Designing a minibinder for endoribonuclease YbeY

Our target is the bacterial endoribonuclease YbeY: MATILLTEKTPLGLAAGAVDHLLREALRLLGADHEVSVTAVGEAEMAELNRSYRGLEGATDVLSFALNEGEGGGVGDYWLGDIVVCPAVAARHAHEAKRPVAEEVRWVLIHGLLHLLGYDHERDAAAARLMREKEQWLLHQITTA

Our starting binder: SQEEENALIRSFIDGLVEKIGADVEEIGMSEEEFNELSAPYADEVDLAENGDLEEMSSEQLREVHEALLYVGYPLMGERRLKREAEAAQ

Predicted starting complex, target first:
């Protein structure tokens, strides 16, 4: 059964239990039994993480860190991973898109989860379309609690 | 429950210790290099490797977990770069 650890160093702005509900349901629909850590951080902290992991300047809305990567054919039913979210960046993106902040945060979490599960094949337009369709499908299937 | 959450945090700590060790070995990072990278979190790394996780408070467990993530993230970046360099040969 999927289990979610949430650490809010800064508020995500979702109702209590909403992150747990969203990600547990997404994993269930994807047929995955995953233990996932979610950490919400401020912009300065995200910028440092983005620089140290990706070599890029500035904060991004989400980073995903798969703890059990590299074991191709041996990927079992168990997976440890971490999703780091910057709600401030997500909020700016939501405002630019004229979308509710809570809906943008939900999208960011699903986007991060799919990256954690290996859906990030951004070099290929077909892979990008598949990921976007999966994101939309998951968000449509999972009601807010 | 708090105990269920603490058990989960301990599981993540154990996994991170194992992963950090594996990444250090794959990169070929020296002990001196690792000590420099992990210096801001030396106490937390020591607790993770040598401490009694069952005796730690929820706050201590979260501090150790966070520190291990911050040690692990740059290692994962270095490992990725090393693998990319090897694949390009």
């Amino acid at each position: 059964m999927a289990t979610i650890l949430l650490t809010e160093k800064t508020p995500l702005g979702l109702a209590a239990g909403a992150v747990d509900h969203l990600l547990r349901e997404a994993l269930r629909l994807l047929g995955a039994d995953h233990e996932v850590s979610v950490t919400a951080v401020g912009e300065a902290e995200m910028a440092e993480l983005n620089r140290s992991y990706r070599g890029l300047e500035g904060a991004t809305d989400v980073l995903s860190f798969a703890l059990n990567e590299g074991e191709g054919g041996g990927v079992g039913d168990y997976w440890l991973g971490d999703i780091v979210v910057c709600p401030a960046v997500a909020a700016r993106h939501a405002h630019e898109a004229k979308r509710p902040v809570a809906e943008e945060v939900r999208w960011v979490l699903i986007h991060g989860l799919l990256h954690l599960l290996g859906y990030d094949h951004e070099r290929d337009a077909a892979a990008a379309r598949l990921m976007r369709e999966k994101e939309q499908w998951l968000l449509h299937q999972i009601t807010t609690a | 429950s708090q105990e269920e959450e603490n058990a989960l945090i301990r599981s993540f700590i154990d996994g991170l210790v194992e992963k950090i060790g594996a990444d250090v070995e794959e990169i070929g990072m020296s002990e001196e290099e690792f000590n420099e990278l992990s210096a801001p979190y030396a106490d937390e790394v020591d607790l993770a490797e040598n401490g009694d996780l069952e005796e730690m408070s929820s706050e201590q467990l979260r501090e150790v977990h966070e520190a291990l993530l911050y040690v692990g993230y740059p290692l994962m970046g270095e490992r990725r770069l090393k693998r990319e360099a090897e694949a390009a040969q």

Every structure and binding effect here, however plausible, is computed and has not been measured.

We begin in the binder's first helix with Ser11Thr and Phe12Leu, which are predicted to weaken binding greatly. Ser11 only grazes the target's Glu35, but Phe12 lies against target residues Leu5, Glu35, Val36, Ser37, Leu67 and Leu80. The mutant has no reliable docked position. I suspect leucine cannot fill the space of that ring, although the mutations are not tested separately.

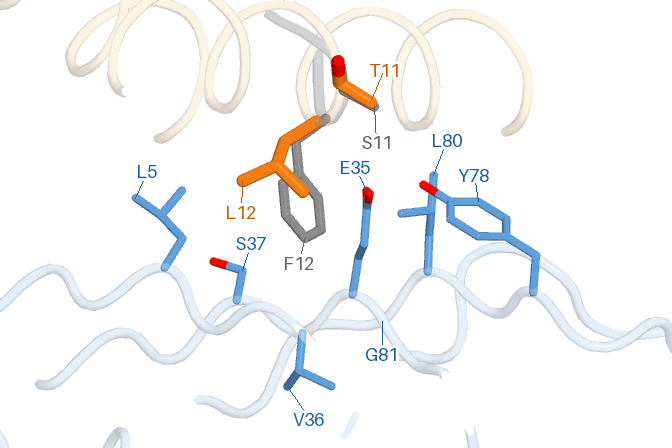
Ser11Thr and Phe12Leu laid onto the earlier pose near target Leu5, Glu35, Ser37 and Leu80, with old side chains gray, new ones orange and target residues blue. Here and below, any dashes link polar atoms that lie close in one sampled model; only those that persist from model to model count as bonds in the text.

In the Leu8Ile and Arg79Ile mutant, the binder's predicted hold is about the same. Leu8 touches the target's Thr3, Leu5 and Glu35, while isoleucine keeps only Thr3. The salt bridges from binder Arg79 and Lys19 to target Glu69 both vanish, so those charge pairs seem to contribute little. We keep the starting design.

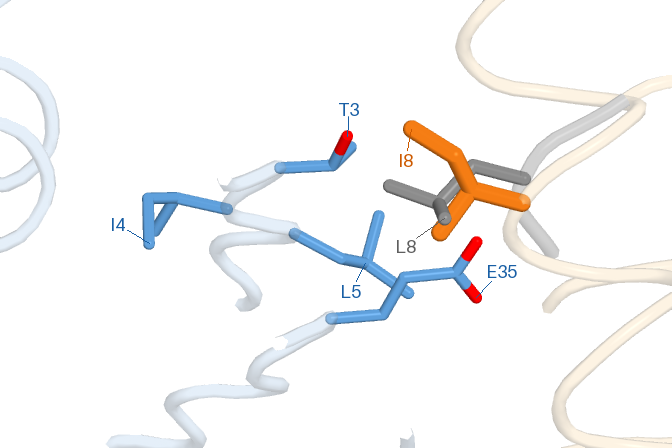
Leu8Ile beside target Thr3, Leu5 and Glu35.

Once Leu8Met and Met76Lys are introduced, the design is expected to bind more weakly. Met8 keeps leucine's contacts and adds the target's Ile4. Lys76 rests on target Tyr53 and Phe65, as methionine did, and adds a salt bridge to Glu69. Binder Tyr73 loses its hydrogen bond to target Asp82, but binder His65 gains one. These contacts do not readily explain the decline.

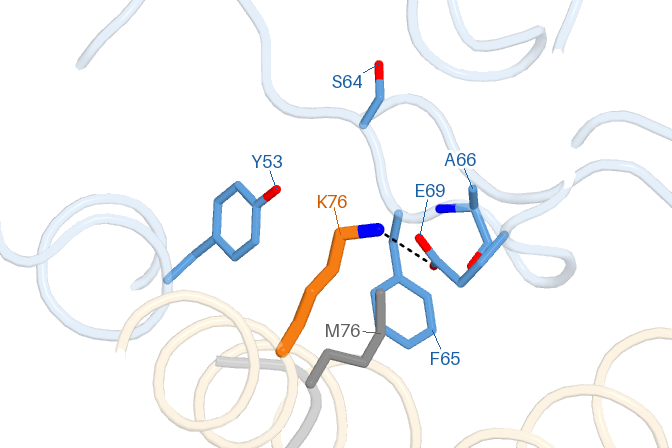
Met76Lys with target Tyr53, Phe65 and Glu69.

I'd call Arg62Gln with Leu69Val a predicted loser for binding. In the binder's fourth helix, Arg62 hydrogen-bonds to the target's Thr7, and Leu69 leans on the target's Asp82. Both replacements are shorter and may fall short of those partners, but the model cannot place this mutant with confidence.

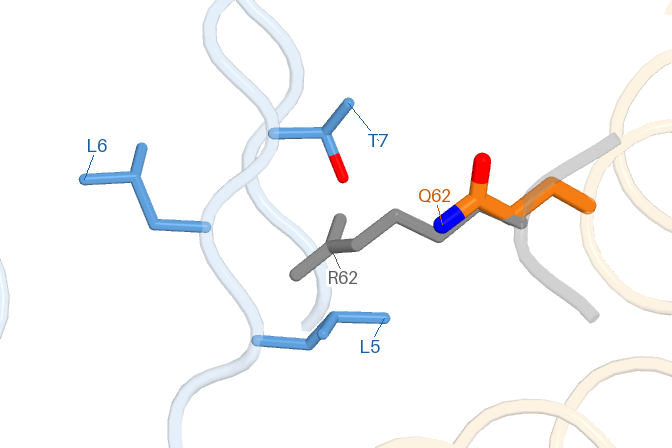
Arg62Gln near target Leu5, Leu6 and Thr7.

Phe12Val with Arg80Ala makes computed binding weaker. Valine gives up the ring's broad contact and touches only target Trp79, while binder Leu16 comes away from target Leu67. Alanine cannot make Arg80's hydrogen bond to the backbone of target Tyr53. Either loss could matter.

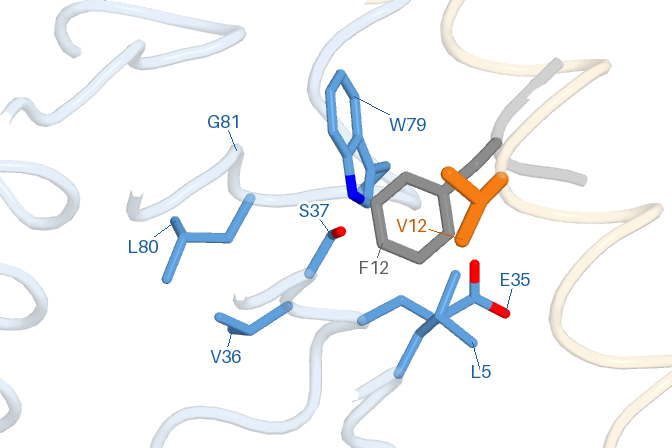
Phe12Val among target Leu5, Ser37, Trp79 and Leu80.

Along the binder's fourth helix, Arg62Asn and Tyr73Lys are predicted to weaken binding sharply. Tyr73 sets its ring against the target's Leu49, Phe65 and Val84 and hydrogen-bonds to Asp82. Lysine probably suits that greasy patch poorly, and asparagine may not reach target Thr7. No dependable pose emerges.

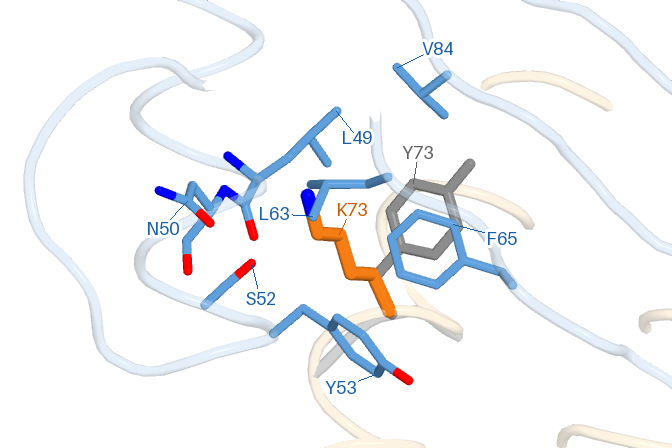
Tyr73Lys laid onto the earlier pose near target Leu49, Tyr53, Phe65 and Val84.

In the Ile9Leu and Arg62Leu mutant, the modelled hold is weaker. Binder position 9 still meets the target's Leu5, but Leu62 has no polar group for Thr7 and merely brushes it. The binder also loses Phe12's contact with target Leu67 and Lys19's bridge to target Glu69. Every replacement of Arg62 so far accompanies a decline, suggesting that a bond to Thr7 is useful.

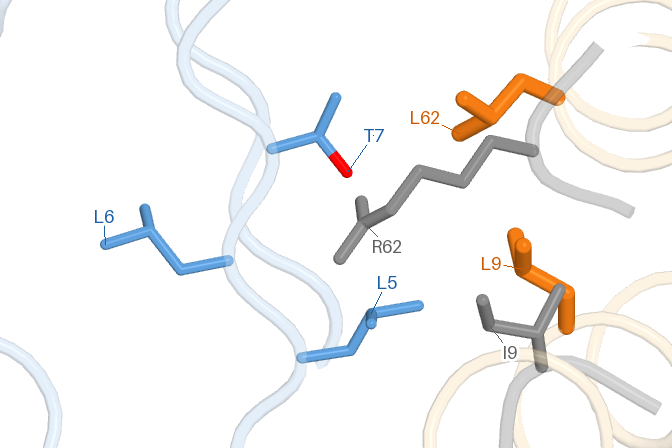
Arg62Leu and Ile9Leu beside target Leu5, Leu6 and Thr7.

Once Tyr70His and Pro74Ala are introduced, the design is predicted to bind far more tightly. Histidine preserves tyrosine's hydrogen bond to target Glu45 and its packing with Glu45 and Leu49. Alanine, like proline, hardly touches target Ser52. Nearby, binder Leu16 and Lys19 gain contact with target Phe65, and binder His65 replaces Tyr73 in bonding to target Asp82. Proline disrupts helical hydrogen bonding, so removing it may help the fourth helix settle, though I cannot divide the credit. This becomes the running best.

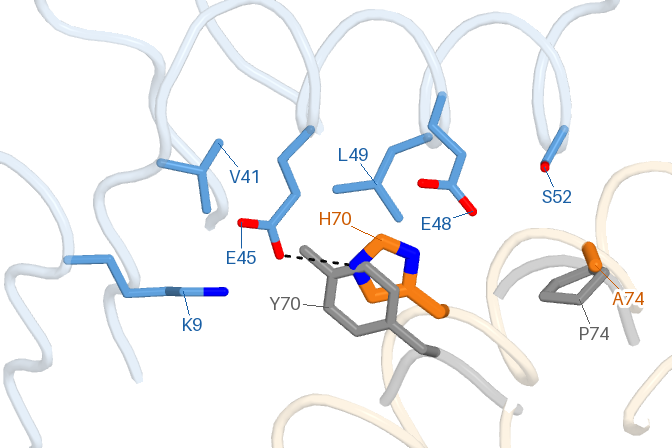
Tyr70His and Pro74Ala facing target Glu45, Leu49 and Ser52.

I'd call Met76Leu with Arg80Ile a loser for predicted binding. Leucine retains the contacts with target Tyr53 and Phe65. Arg80, however, now hydrogen-bonds to the backbone of target Tyr53 and Arg54, and isoleucine offers only packing against Tyr53. Binder Tyr73 also loses a bond to the backbone of target Ser64. The missing polar contacts are a likely cost.

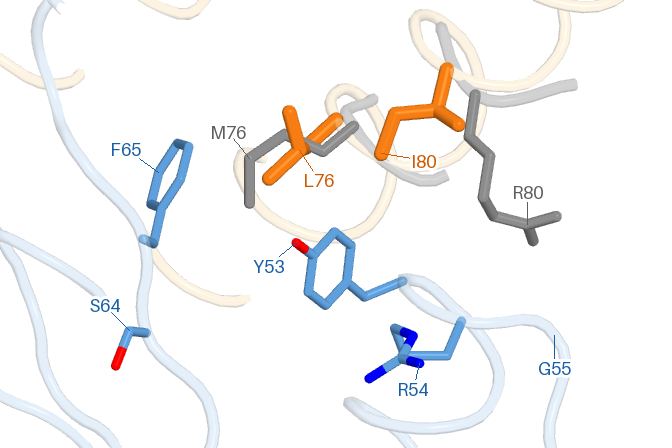
Met76Leu and Arg80Ile with target Tyr53, Arg54 and Phe65.

Glu5Arg with Met76Gln makes predicted binding stronger. The binder's Arg5 still lies on the target's Leu5, and adds hydrogen bonds to Thr7 and the Leu6 backbone, while binder Arg62 lets go of Thr7. Gln76 keeps methionine's aromatic partners, and binder Ser11 gains a bond to target Trp79. Arginine's long reach and hydrogen-bond donors offer a plausible explanation, but both mutations go forward into the running best.

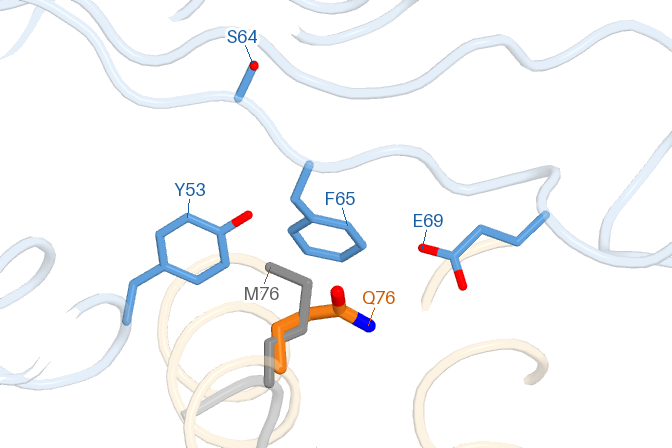
Met76Gln beside target Tyr53, Phe65 and Glu69.

Across the binder's first and fourth helices, Ile9Val and His65Lys are predicted to strengthen binding. Valine maintains the contact with target Leu5. His65 by now only skims target Leu5 and Ser37, whereas lysine reaches Thr7 with a hydrogen bond. Packing shifts too: binder Leu8 gains target Trp79, binder Leu69 gains target Phe65, and Phe12 trades target Glu35 and Val36 for Gly81. Another donor for Thr7 may be what helps. The pair joins the running best.

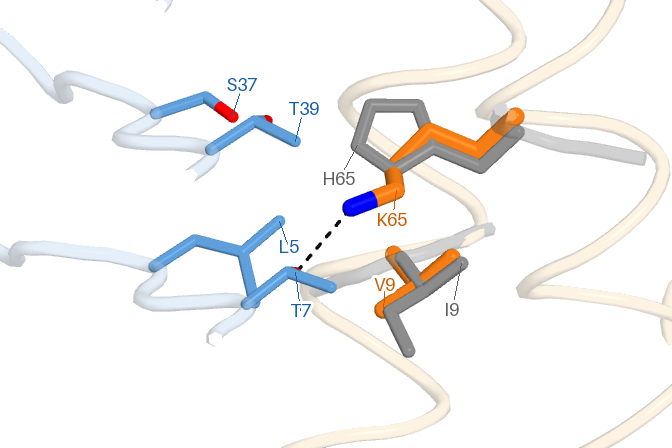
His65Lys and Ile9Val near target Leu5, Thr7 and Ser37.

In the Arg5His and Asp23Gly mutant, the computed hold is much weaker. The shorter histidine loses the bonds to target Leu6 and Thr7 and scarcely meets Leu5. Asp23 had little contact with the target, but glycine could loosen the first helix. The binder shifts position, and its Leu8 and Ser11 part from target Trp79.

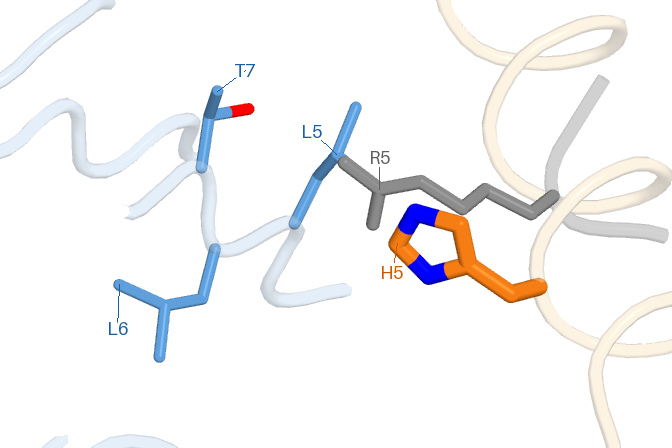
Arg5His beside target Leu5, Leu6 and Thr7.

Once Ala74Val and Arg83Tyr are introduced, the design is expected to bind far more weakly. Valine, like alanine, only grazes target Ser52, and Tyr83 finds no lasting partner where arginine brushed target Glu69. Binder Lys19 loses its salt bridge, and Tyr73 loses target Leu63. Such modest changes hardly explain so large a drop; valine's poorer fit to a helix may contribute.

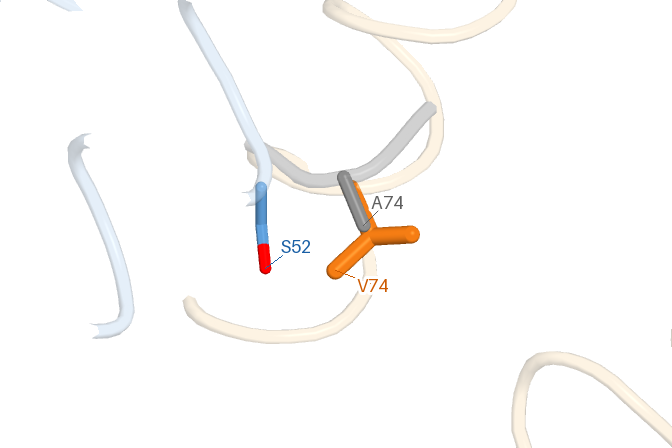
Ala74Val next to target Ser52.

I'd call Gly15Asp with His70Tyr a predicted loser for binding. Asp15 touches target Trp79, where glycine had only skimmed target Leu67. The restored tyrosine keeps target Glu45 and Leu49 but lacks histidine's present contact with Glu48. Binder Phe12 leaves target Leu5, and binder Glu26 comes near the like-charged target Glu71. Histidine may be preferable at 70, but Asp15 could equally be responsible.

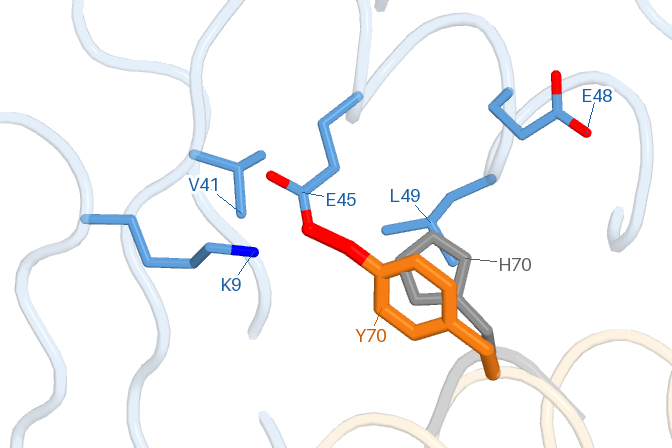
His70Tyr facing target Glu45, Glu48 and Leu49.

Arg5Lys with Val9Gly makes modelled binding much weaker. Lysine keeps the positive charge, yet makes neither of arginine's bonds to target Leu6 and Thr7. Both new residues all but lose target Leu5, and glycine may also destabilize the helix. Charge alone seems insufficient to hold this strand.

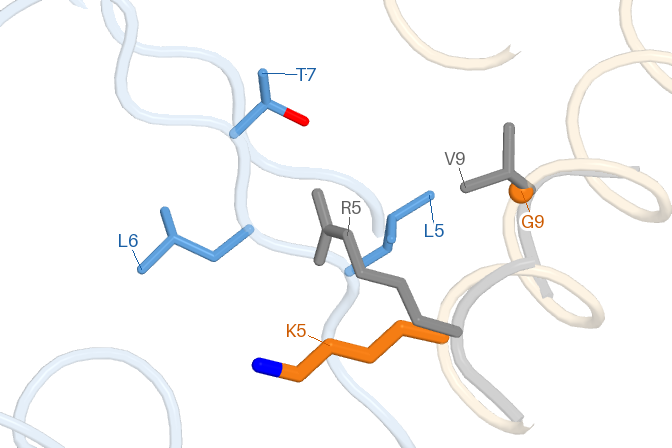
Arg5Lys and Val9Gly along target Leu5, Leu6 and Thr7.

On either side of the binder's Tyr73, Gly72Asp and Ala74Leu are predicted to weaken binding greatly. The original small residues lightly touch target Phe65 and Ser52, respectively, and the mutant has no trustworthy pose. Larger side chains may crowd this stretch, and aspartate would put a charge beside an aromatic ring.

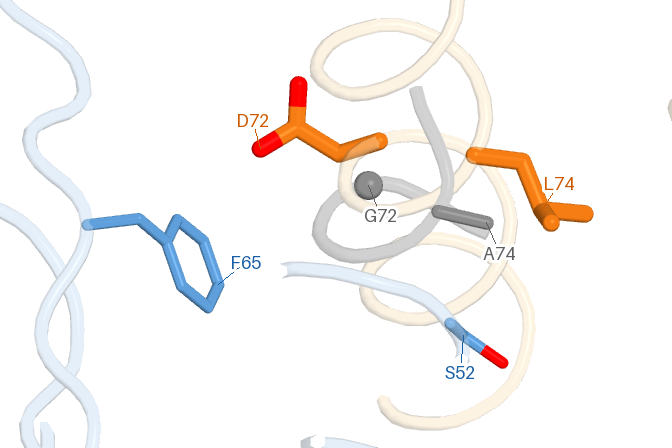
Gly72Asp and Ala74Leu near target Phe65 and Ser52.

In the Phe12Gln and Lys65Glu mutant, the predicted hold is far weaker. Glutamine replaces a ring nestled against target Leu5, Ser37, Leu67, Trp79 and Gly81 with a polar chain. Glutamate cannot donate lysine's hydrogen bond to target Thr7. Again the binder cannot be placed reliably, and either mutation could be the cause.

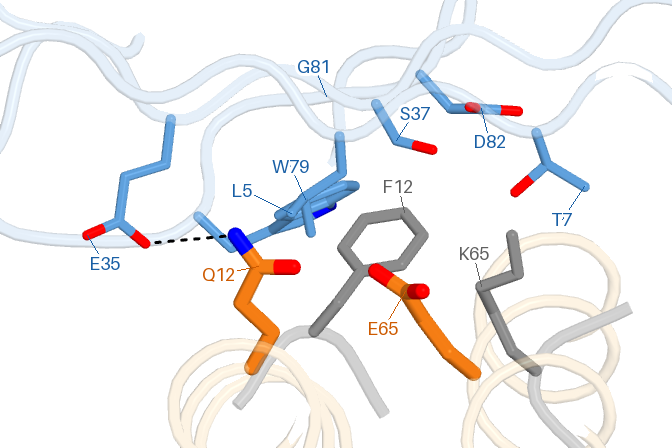
Phe12Gln and Lys65Glu among target Leu5, Thr7, Ser37 and Trp79.

The overall best therefore carries Tyr70His, Pro74Ala, Glu5Arg, Met76Gln, Ile9Val and His65Lys. It has a confidently modelled interface and is predicted to bind far better than the starting design.

Its sequence is: SQEERNALVRSFIDGLVEKIGADVEEIGMSEEEFNELSAPYADEVDLAENGDLEEMSSEQLREVKEALLHVGYALQGERRLKREAEAAQ

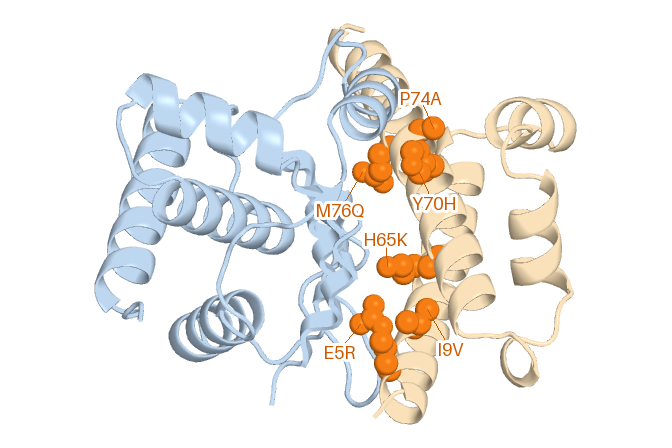
The whole final complex, with the target pale blue, the binder pale orange and side chains that differ from the start as orange spheres.

So what does YbeY want? Bearing in mind that the mutations came in pairs, the predictions favor two aromatic anchors on the binder. Phe12 covers the target's Leu5, Leu67 and Trp79, supported by modest hydrophobic side chains at 8 and 9. Tyr73 fits among the target's Leu49, Tyr53, Phe65 and Val84 while hydrogen-bonding to Asp82.

Around these, they favor long hydrogen-bond donors: binder Arg5 and Lys65 for target Thr7, and Arg80 for the backbone of target Tyr53. The favored fourth helix also has histidine at 70 facing target Glu45, glutamine at 76 against target Tyr53 and Phe65, and small residues at 72 and 74, with alanine in place of the proline.

They argue against replacing either aromatic anchor, swapping those donors for shorter or nonpolar residues, adding bulk beside Tyr73, or putting new glycines into the first helix. Salt bridges to target Glu69 look like a low priority, since they can be lost with little change in predicted binding.